Designing a Helical Minibinder Against Arsenate Reductase

A proline set within a helix is the most distinctive residue of this binding site on the arsenate reductase of Litorivicinus lipolyticus. Around it lie nonpolar side chains, a strand and several charged loop residues. The structures and binding effects described here all come from computation, and none has been measured.

Target sequence: MERTGMKVYGIPNCDTVARARKYLNGRGVTYQFCDLRGEPGIDAETIARAYQVLGAATFNTRSPSWRSLDSAQQTALKEGRDFSAAVATPTVLKRPLVFADDQILNGFNAKVWDPLFTAH

The starting binder, 92 residues long: GEEEEEEELEREERILRRMERRLRRMERIFRRMAQLFIRILQFLVENGLEDEPSMRFARYMARIFQRLRRFLRRIRRFLRRRRERLEERRRQ

The two are predicted to dock like this:
Amino acid sequence: MERTGMKVYGIPNCDTVARARKYLNGRGVTYQFCDLRGEPGIDAETIARAYQVLGAATFNTRSPSWRSLDSAQQTALKEGRDFSAAVATPTVLKRPLVFADDQILNGFNAKVWDPLFTAH
Amino acid sequence: GEEEEEEELEREERILRRMERRLRRMERIFRRMAQLFIRILQFLVENGLEDEPSMRFARYMARIFQRLRRFLRRIRRFLRRRRERLEERRRQ
Repeated sequence: MERTGMKVYGIPNCDTVARARKYLNGRGVTYQFCDLRGEPGIDAETIARAYQVLGAATFNTRSPSWRSLDSAQQTALKEGRDFSAAVATPTVLKRPLVFADDQILNGFNAKVWDPLFTAH
Repeated sequence: GEEEEEEELEREERILRRMERRLRRMERIFRRMAQLFIRILQFLVENGLEDEPSMRFARYMARIFQRLRRFLRRIRRFLRRRRERLEERRRQ
């Protein structure tokens, strides 16, 4: 199976990210893993592309990282006006964040992922 | 002659460009539809609403629109390759 240009953003020791990578590896899917805390991490333009599709679901609003943001930062992220807080604190992003072909999804559930990665 | 052949190649290129634009628009529509049903699947899972009929329907719809978009993309790529060959011929 060929998935040229697929990117998976996450944190290597995150359980959900590990399950997603196991799923992809088990299906022979080629992807680039991008560490959210690496150099470079994730930029505002990439977050904006995710937001255009996912809206506020781009963010994990139940996380400690989200709660550490002030209300102006939270509102700016939810409304898609300014992603700088998520660039500075990328753990507010729901993980993994996946760009597969021109589809965008986040989190991992095999039932959600199956339409993208099975040839039926 | 040569001038008439050049004009015909230019006309064919214009027709192919128009067809490619129409196919890109349709591809975008189907992409958005597939993405919509993927988001519905995510919503159902995140909110514990994973009843089998709803999950099956959303997965089916996502797959159908994704297959339609991929089919249109193959046609568009075929037309693009044909247009590129015409452009190469004109440069000689």

The binder meets the target with two helices. The first supplies interface positions from Arg31 to Glu46, and the second those from Met55 to Arg73. Every edit is made in the binder, and each trial is compared with the parent sequence, the best design up to that point.

Trial 1. Changing leucine 41 to phenylalanine gives a predicted loss. Leu41, on the first helix, rests against the target's Val112 and Pro115, whereas the variant has no reliably modelled placement. Both side chains are nonpolar, so the difficulty may be shape: a broad, rigid ring has few ways to fit between the helix and the target. The parent sequence stands.

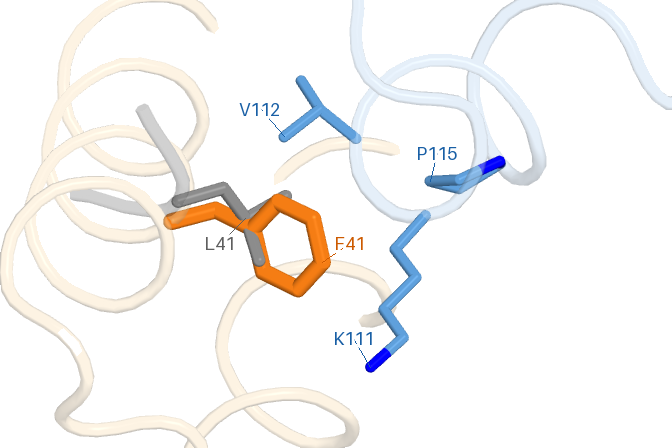
Leucine 41 to phenylalanine beside target Lys111, Val112 and Pro115, with the old side chain in gray, the new one in orange and target residues in blue. Dashes in these pictures mark polar contacts in a single prediction; the text goes by what most predictions agree on, which may be fewer bonds.

Trial 2. With glutamine 42 changed to arginine, predicted affinity is lower. Gln42 hydrogen bonds to the backbone of the target's Asn106 and lies against Val112. The variant's position is uncertain, but a large cation plausibly suits this partly nonpolar spot poorly, especially with the target's Lys94 nearby. Gln42 stays.

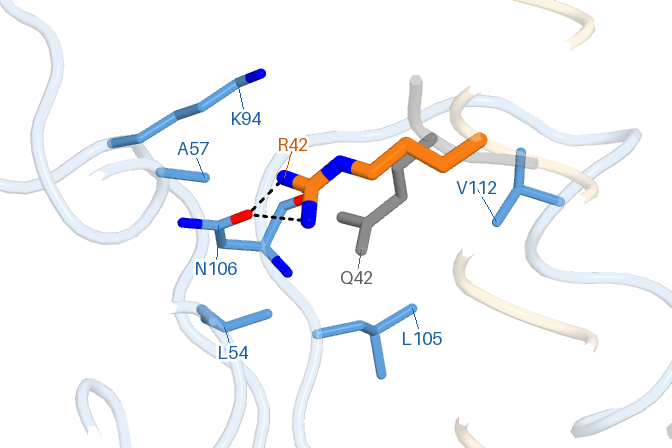
Glutamine 42 to arginine, with target Leu54, Lys94, Leu105, Asn106 and Val112.

Trial 3. Leucine 41 to aspartate sends computed binding sharply down. No dependable complex emerges to replace the leucine's contacts with target Val112 and Pro115. A carboxylate is costly to strip of water, and neither of those side chains can repay it with a hydrogen bond, which probably explains the size of the loss. The edit is discarded.

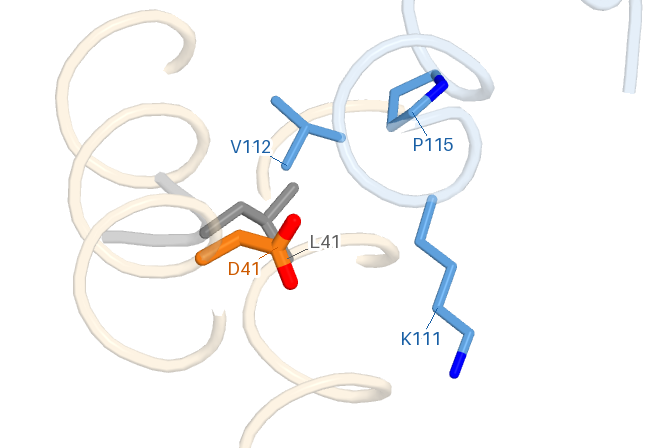
Leucine 41 to aspartate, laid onto the parent's pose, near target Lys111, Val112 and Pro115.

Trial 4. The predicted effect of glutamate 46 to methionine is negative. Glu46, toward the end of the first helix, forms a salt bridge with Lys94 in a target loop. Methionine cannot pair with a charge, and losing that pairing is a likely cause, although the variant's binding geometry is unresolved. Glu46 is retained.

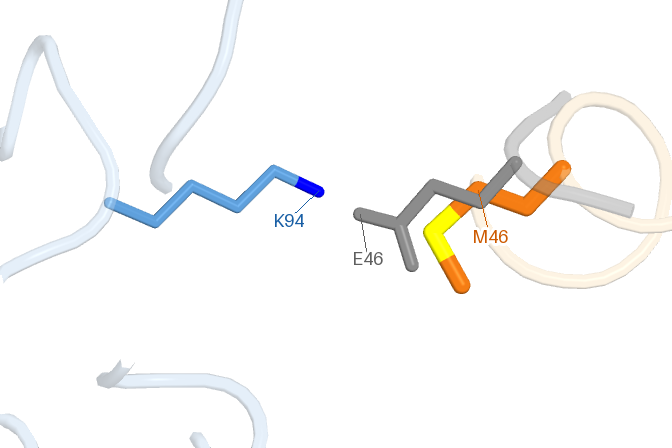
Glutamate 46 to methionine, with target Lys94.

Trial 5. Replacing isoleucine 38 with asparagine lowers predicted affinity. Ile38 sits against the target's Gln103 and Leu116, bridging strand and helix. Asparagine is smaller, polar and less suited to a helix, so it presumably fills this space badly, though the model cannot place the variant with confidence. The parent sequence is unchanged.

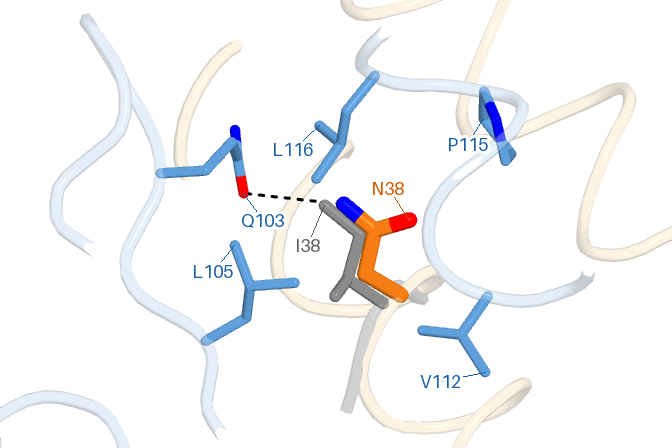
Isoleucine 38 to asparagine among target Gln103, Leu105, Val112, Pro115 and Leu116.

Trial 6. Arginine 73 to glutamate leaves computed binding about level. Arg73, on the second helix, forms a salt bridge with the target's Asp101, while Glu73 has no lasting partner. Exposed ion pairs compete with water and often contribute little, which may be why even a charge reversal is tolerated here. The edit is not adopted.

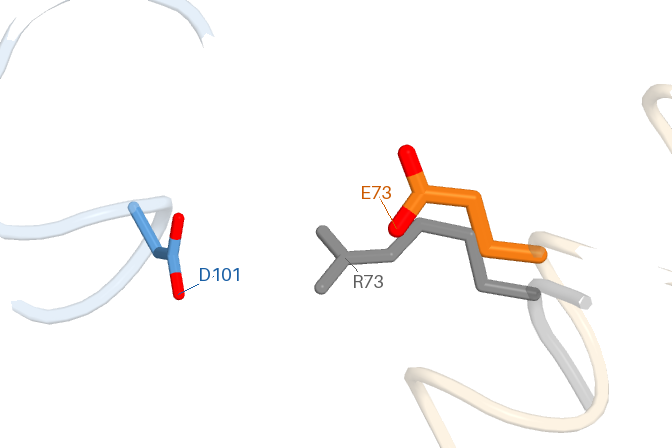
Arginine 73 to glutamate, with target Asp101.

Trial 7. Four edits come together: leucine 41 to arginine, glutamine 42 to glutamate, valine 45 to glutamate and glutamate 46 to tyrosine. The predicted loss is large. In the parent, these positions contact target Val112, Pro115, Asn106, Asn109 and Lys94; the variant finds no trustworthy pose. Putting three charges on a closely packed face while removing a salt bridge could account for this, but the share of each edit is unknown. All four are dropped.

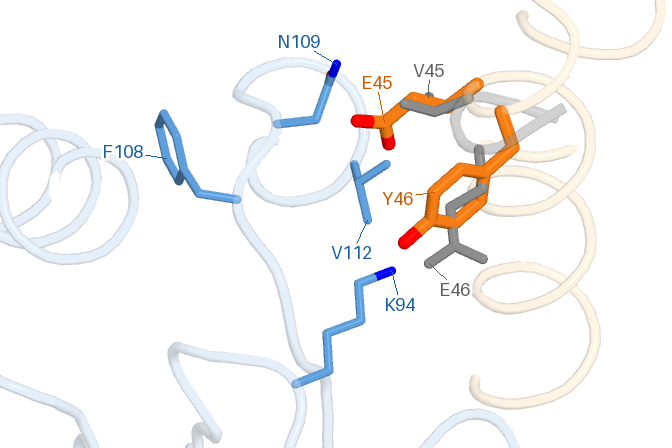
Valine 45 to glutamate and glutamate 46 to tyrosine, laid onto the parent's pose, with target Lys94, Phe108, Asn109 and Val112.

Trial 8. For arginine 67 to glutamine, the predicted effect is neutral. Arg67, on the second helix, leans on His120, the target's last residue, and the shorter glutamine only grazes it. Chain ends tend to be mobile, so this contact may be worth little. Arg67 remains.

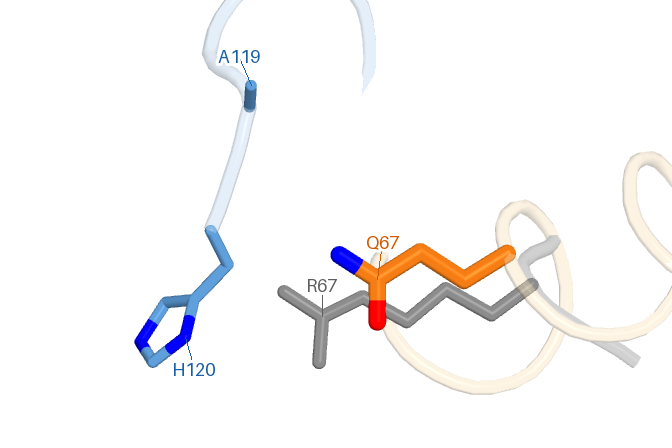
Arginine 67 to glutamine near target Ala119 and His120.

Trial 9. Changing arginine 63 to isoleucine makes little difference to predicted affinity. Arg63 only brushes the target's Asp114, Pro115, Thr118 and His120. Ile63 settles against Pro115, and the binder's Arg39 gains packing and a backbone hydrogen bond with target Leu54. The new contacts do not explain the flat result, and the parent sequence is kept.

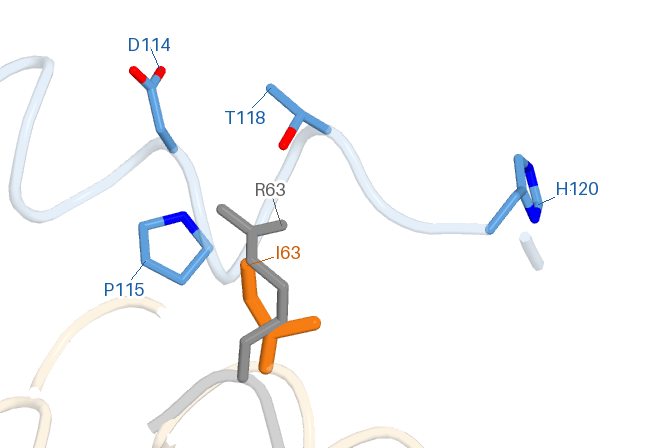
Arginine 63 to isoleucine, with target Asp114, Pro115, Thr118 and His120.

Trial 10. Glutamine 35 to aspartate, glutamate 46 to tryptophan, arginine 69 to phenylalanine and arginine 73 to glycine together bring computed binding down. In the parent, Gln35 touches target Val53 and hydrogen bonds to the Ile104 backbone. Glu46 pairs with target Lys94, Arg69 with Asp101 and Asp102, and Arg73 with Asp101. The variant, whose placement is uncertain, cannot make these salt bridges and brings an acid near Asp102. Either may matter, and no single edit can be blamed. None is kept.

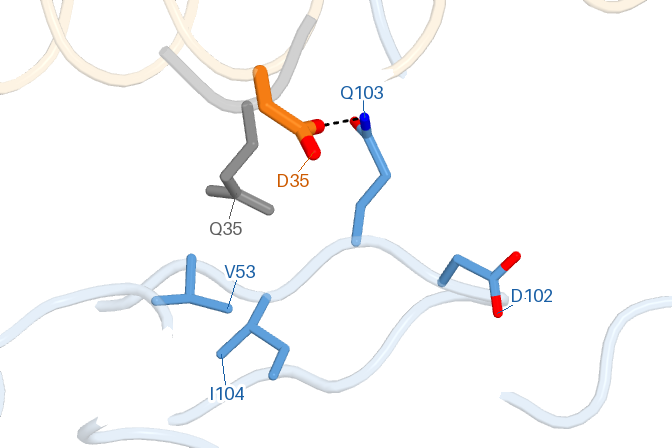
Glutamine 35 to aspartate, with target Val53, Asp102, Gln103 and Ile104.

Trial 11. Changing glutamine 42 to methionine gives a predicted gain. The hydrogen bond to the target's Asn106 backbone and the contact with Val112 give way to packing against Leu54 and Leu105. On the second helix, Arg70 gains a hydrogen bond to the target's Leu116 backbone. Burying a flexible nonpolar chain against two leucines seems to be worth more than the amide's bond, a reading consistent with the predicted loss for arginine here. This variant becomes the parent sequence.

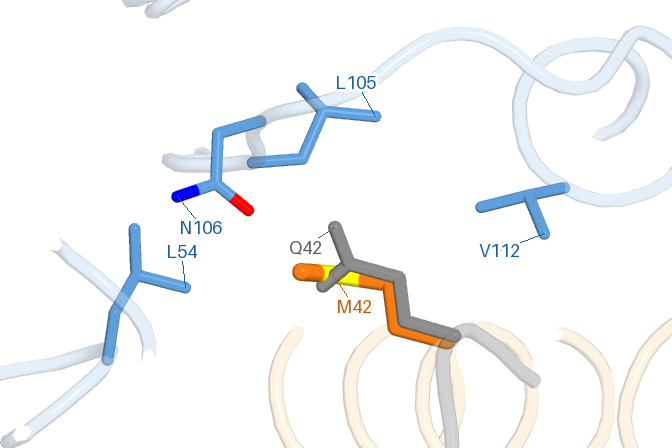
Glutamine 42 to methionine among target Leu54, Leu105, Asn106 and Val112.

Trial 12. With arginine 69 changed to glycine, predicted affinity is lower. Arg69 holds the target's Asp101 through a salt bridge, packing and a backbone hydrogen bond, while Gly69 makes no stable contact. Farther along the helix, Arg59 loses its bonds to target Lys111 and Asp114, and Ala62 leaves Pro115. Arg73 gains a salt bridge to target Asp102, but the binder's Glu27 also approaches that like charge. Such scattered changes suggest that glycine loosens or shifts the second helix. The edit is rejected.

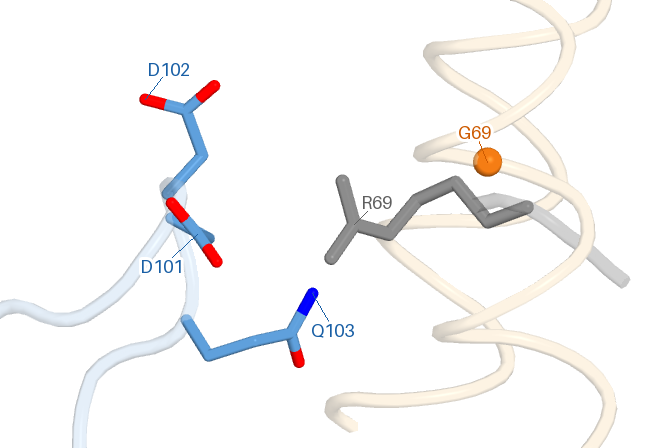
Arginine 69 to glycine beside target Asp101, Asp102 and Gln103.

Trial 13. The second helix takes four edits: arginine 59 to glutamine, arginine 69 to alanine, arginine 70 to lysine and arginine 73 to glutamine. The predicted effect is positive. Gln59 keeps the hydrogen bond to the target's Lys111 backbone and now lies against Pro115, giving up the salt bridge to Asp114. Positions 69, 70 and 73 lose all steady contact, including their salt bridges to Asp101. Elsewhere, Arg31 gains a salt bridge to target Asp102, while Ile38 and Gln66 lose contact with Gln103.

These contacts do not readily explain the gain, and no one edit can claim it. Thinning a crowd of positive charges may help. Alanine also supports a helix far better than glycine, which could reconcile this result with trial 12. All four edits enter the parent sequence.

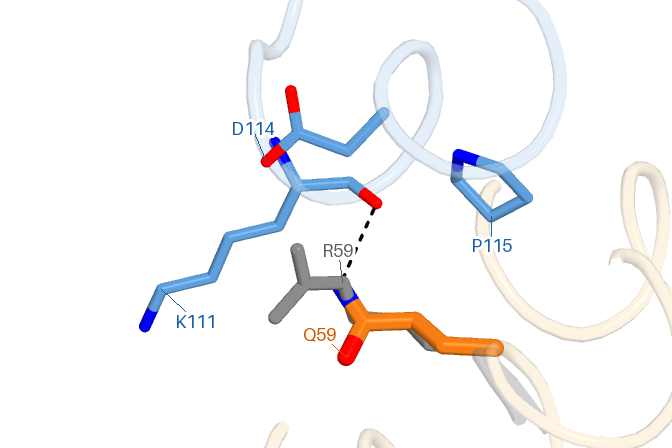
Arginine 59 to glutamine, with target Lys111, Asp114 and Pro115.

Trial 14. Arginine 63 to tyrosine yields no clear predicted gain or loss. In this parent Arg63 lies against the target's Pro115, whereas Tyr63 rests on His120. One contact at the rim appears to be traded for another of similar value, and Arg63 stays.

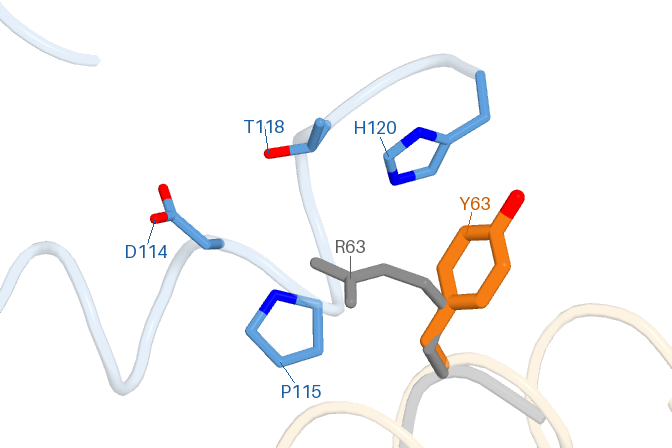
Arginine 63 to tyrosine near target Asp114, Pro115, Thr118 and His120.

Trial 15. When leucine 41 is changed to methionine, computed binding goes up. In this parent Leu41 packs only against the target's Val112, but Met41 reaches Pro115 as well. Ile38 regains target Gln103, and the binder's loop engages Lys111, through packing by Glu50 and a salt bridge from Asp51, although Ala62 slips off Pro115. Methionine is nonpolar, unlike aspartate, and slender and flexible, unlike phenylalanine, which probably lets it follow this surface closely. Met41 is carried forward.

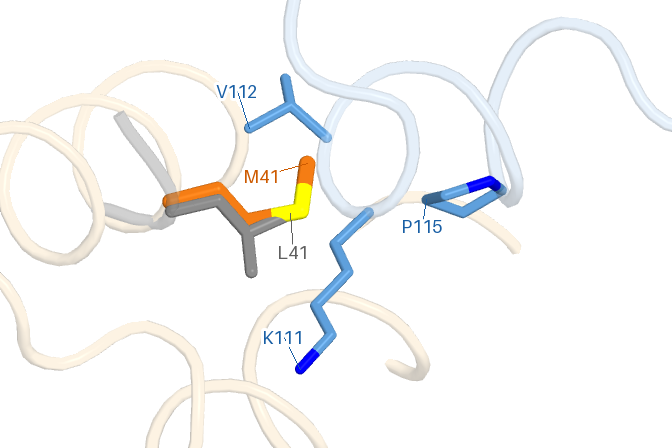
Leucine 41 to methionine beside target Lys111, Val112 and Pro115.

Trial 16. Arginine 63 to tyrosine, now made alongside Met41, leaves predicted affinity essentially unchanged. This time the tyrosine lies against the target's Pro115, just as the arginine does. With arginine, isoleucine and tyrosine all faring alike, the position seems indifferent to side-chain chemistry. The parent sequence is retained.

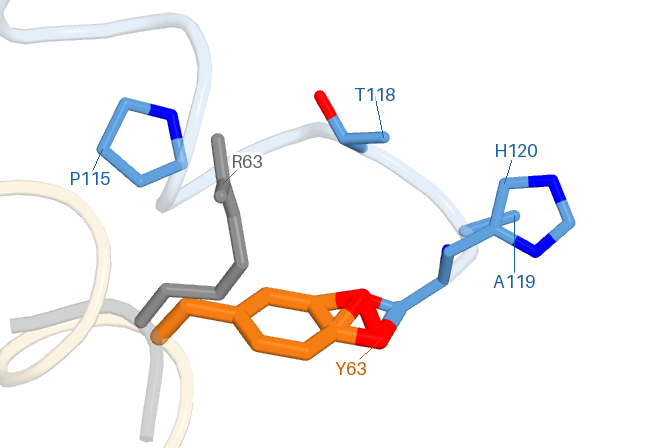
Arginine 63 to tyrosine, with target Pro115, Thr118, Ala119 and His120.

Trial 17. Alanine 34 to leucine, combined with isoleucine 38 to leucine, produces a predicted gain. Ala34 scarcely reaches the target's Gln103, but Leu34 packs against both Gln103 and Leu116. One helical turn away, Leu38 keeps the isoleucine's contacts with the same pair. The binder's Gln35 now hydrogen bonds to Gln103 through its side chain instead of its backbone. Gln59 gains packing on target Lys111 as Glu50 loses it, and Ala62 returns to Pro115. Fuller nonpolar coverage of Leu116 is a reasonable explanation, though the two edits are not tested separately. Both are kept.

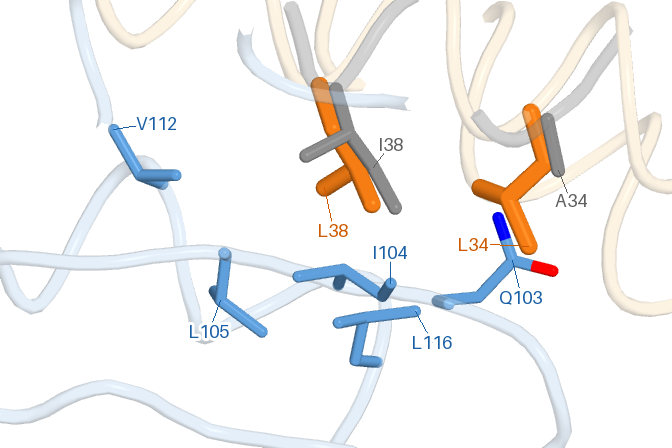
Alanine 34 to leucine and isoleucine 38 to leucine, with target Gln103, Ile104, Leu105, Val112 and Leu116.

The design from trial 17 is the best overall, combining the edits of trials 11, 13, 15 and 17. Its predicted binding is far stronger than that of the starting design, and its interface is modelled with confidence.

Final sequence: GEEEEEEELEREERILRRMERRLRRMERIFRRMLQLFLRIMMFLVENGLEDEPSMRFAQYMARIFQRLAKFLQRIRRFLRRRRERLEERRRQ

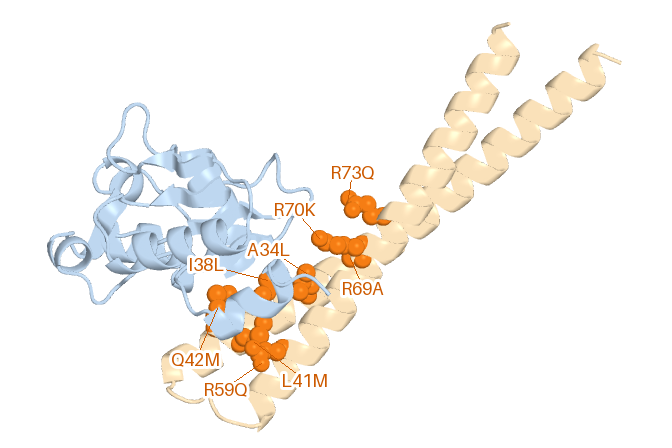
The final complex, with the target in pale blue, the binder in pale orange and the side chains that differ from the start as orange spheres.

The predictions favor a binder that covers the target's Leu105, Val112, Pro115 and Leu116 with nonpolar, aliphatic side chains. The first helix carries most of this interface, with methionines at 41 and 42, each supported by a single edit, and leucines at 34 and 38, supported as a pair. On the second helix, Met55, Gln59, Ala62 and Gln66 close over the same patch.

Polar contacts border this core in the final model. Gln35 and Arg39 hydrogen bond to the target backbone at Ile104 and Val53, while Arg31 and Asp51 pair with target Asp102 and Lys111. Glutamate is favored over methionine at 46, although its salt bridge to Lys94 is not among the final contacts. Positions 63, 67 and 73 tolerate the substitutions tried singly, and salt bridges to target Asp101 appear dispensable. The predictions argue against an acid or an aromatic ring at 41, arginine at 42, a small polar residue at 38 and glycine at 69.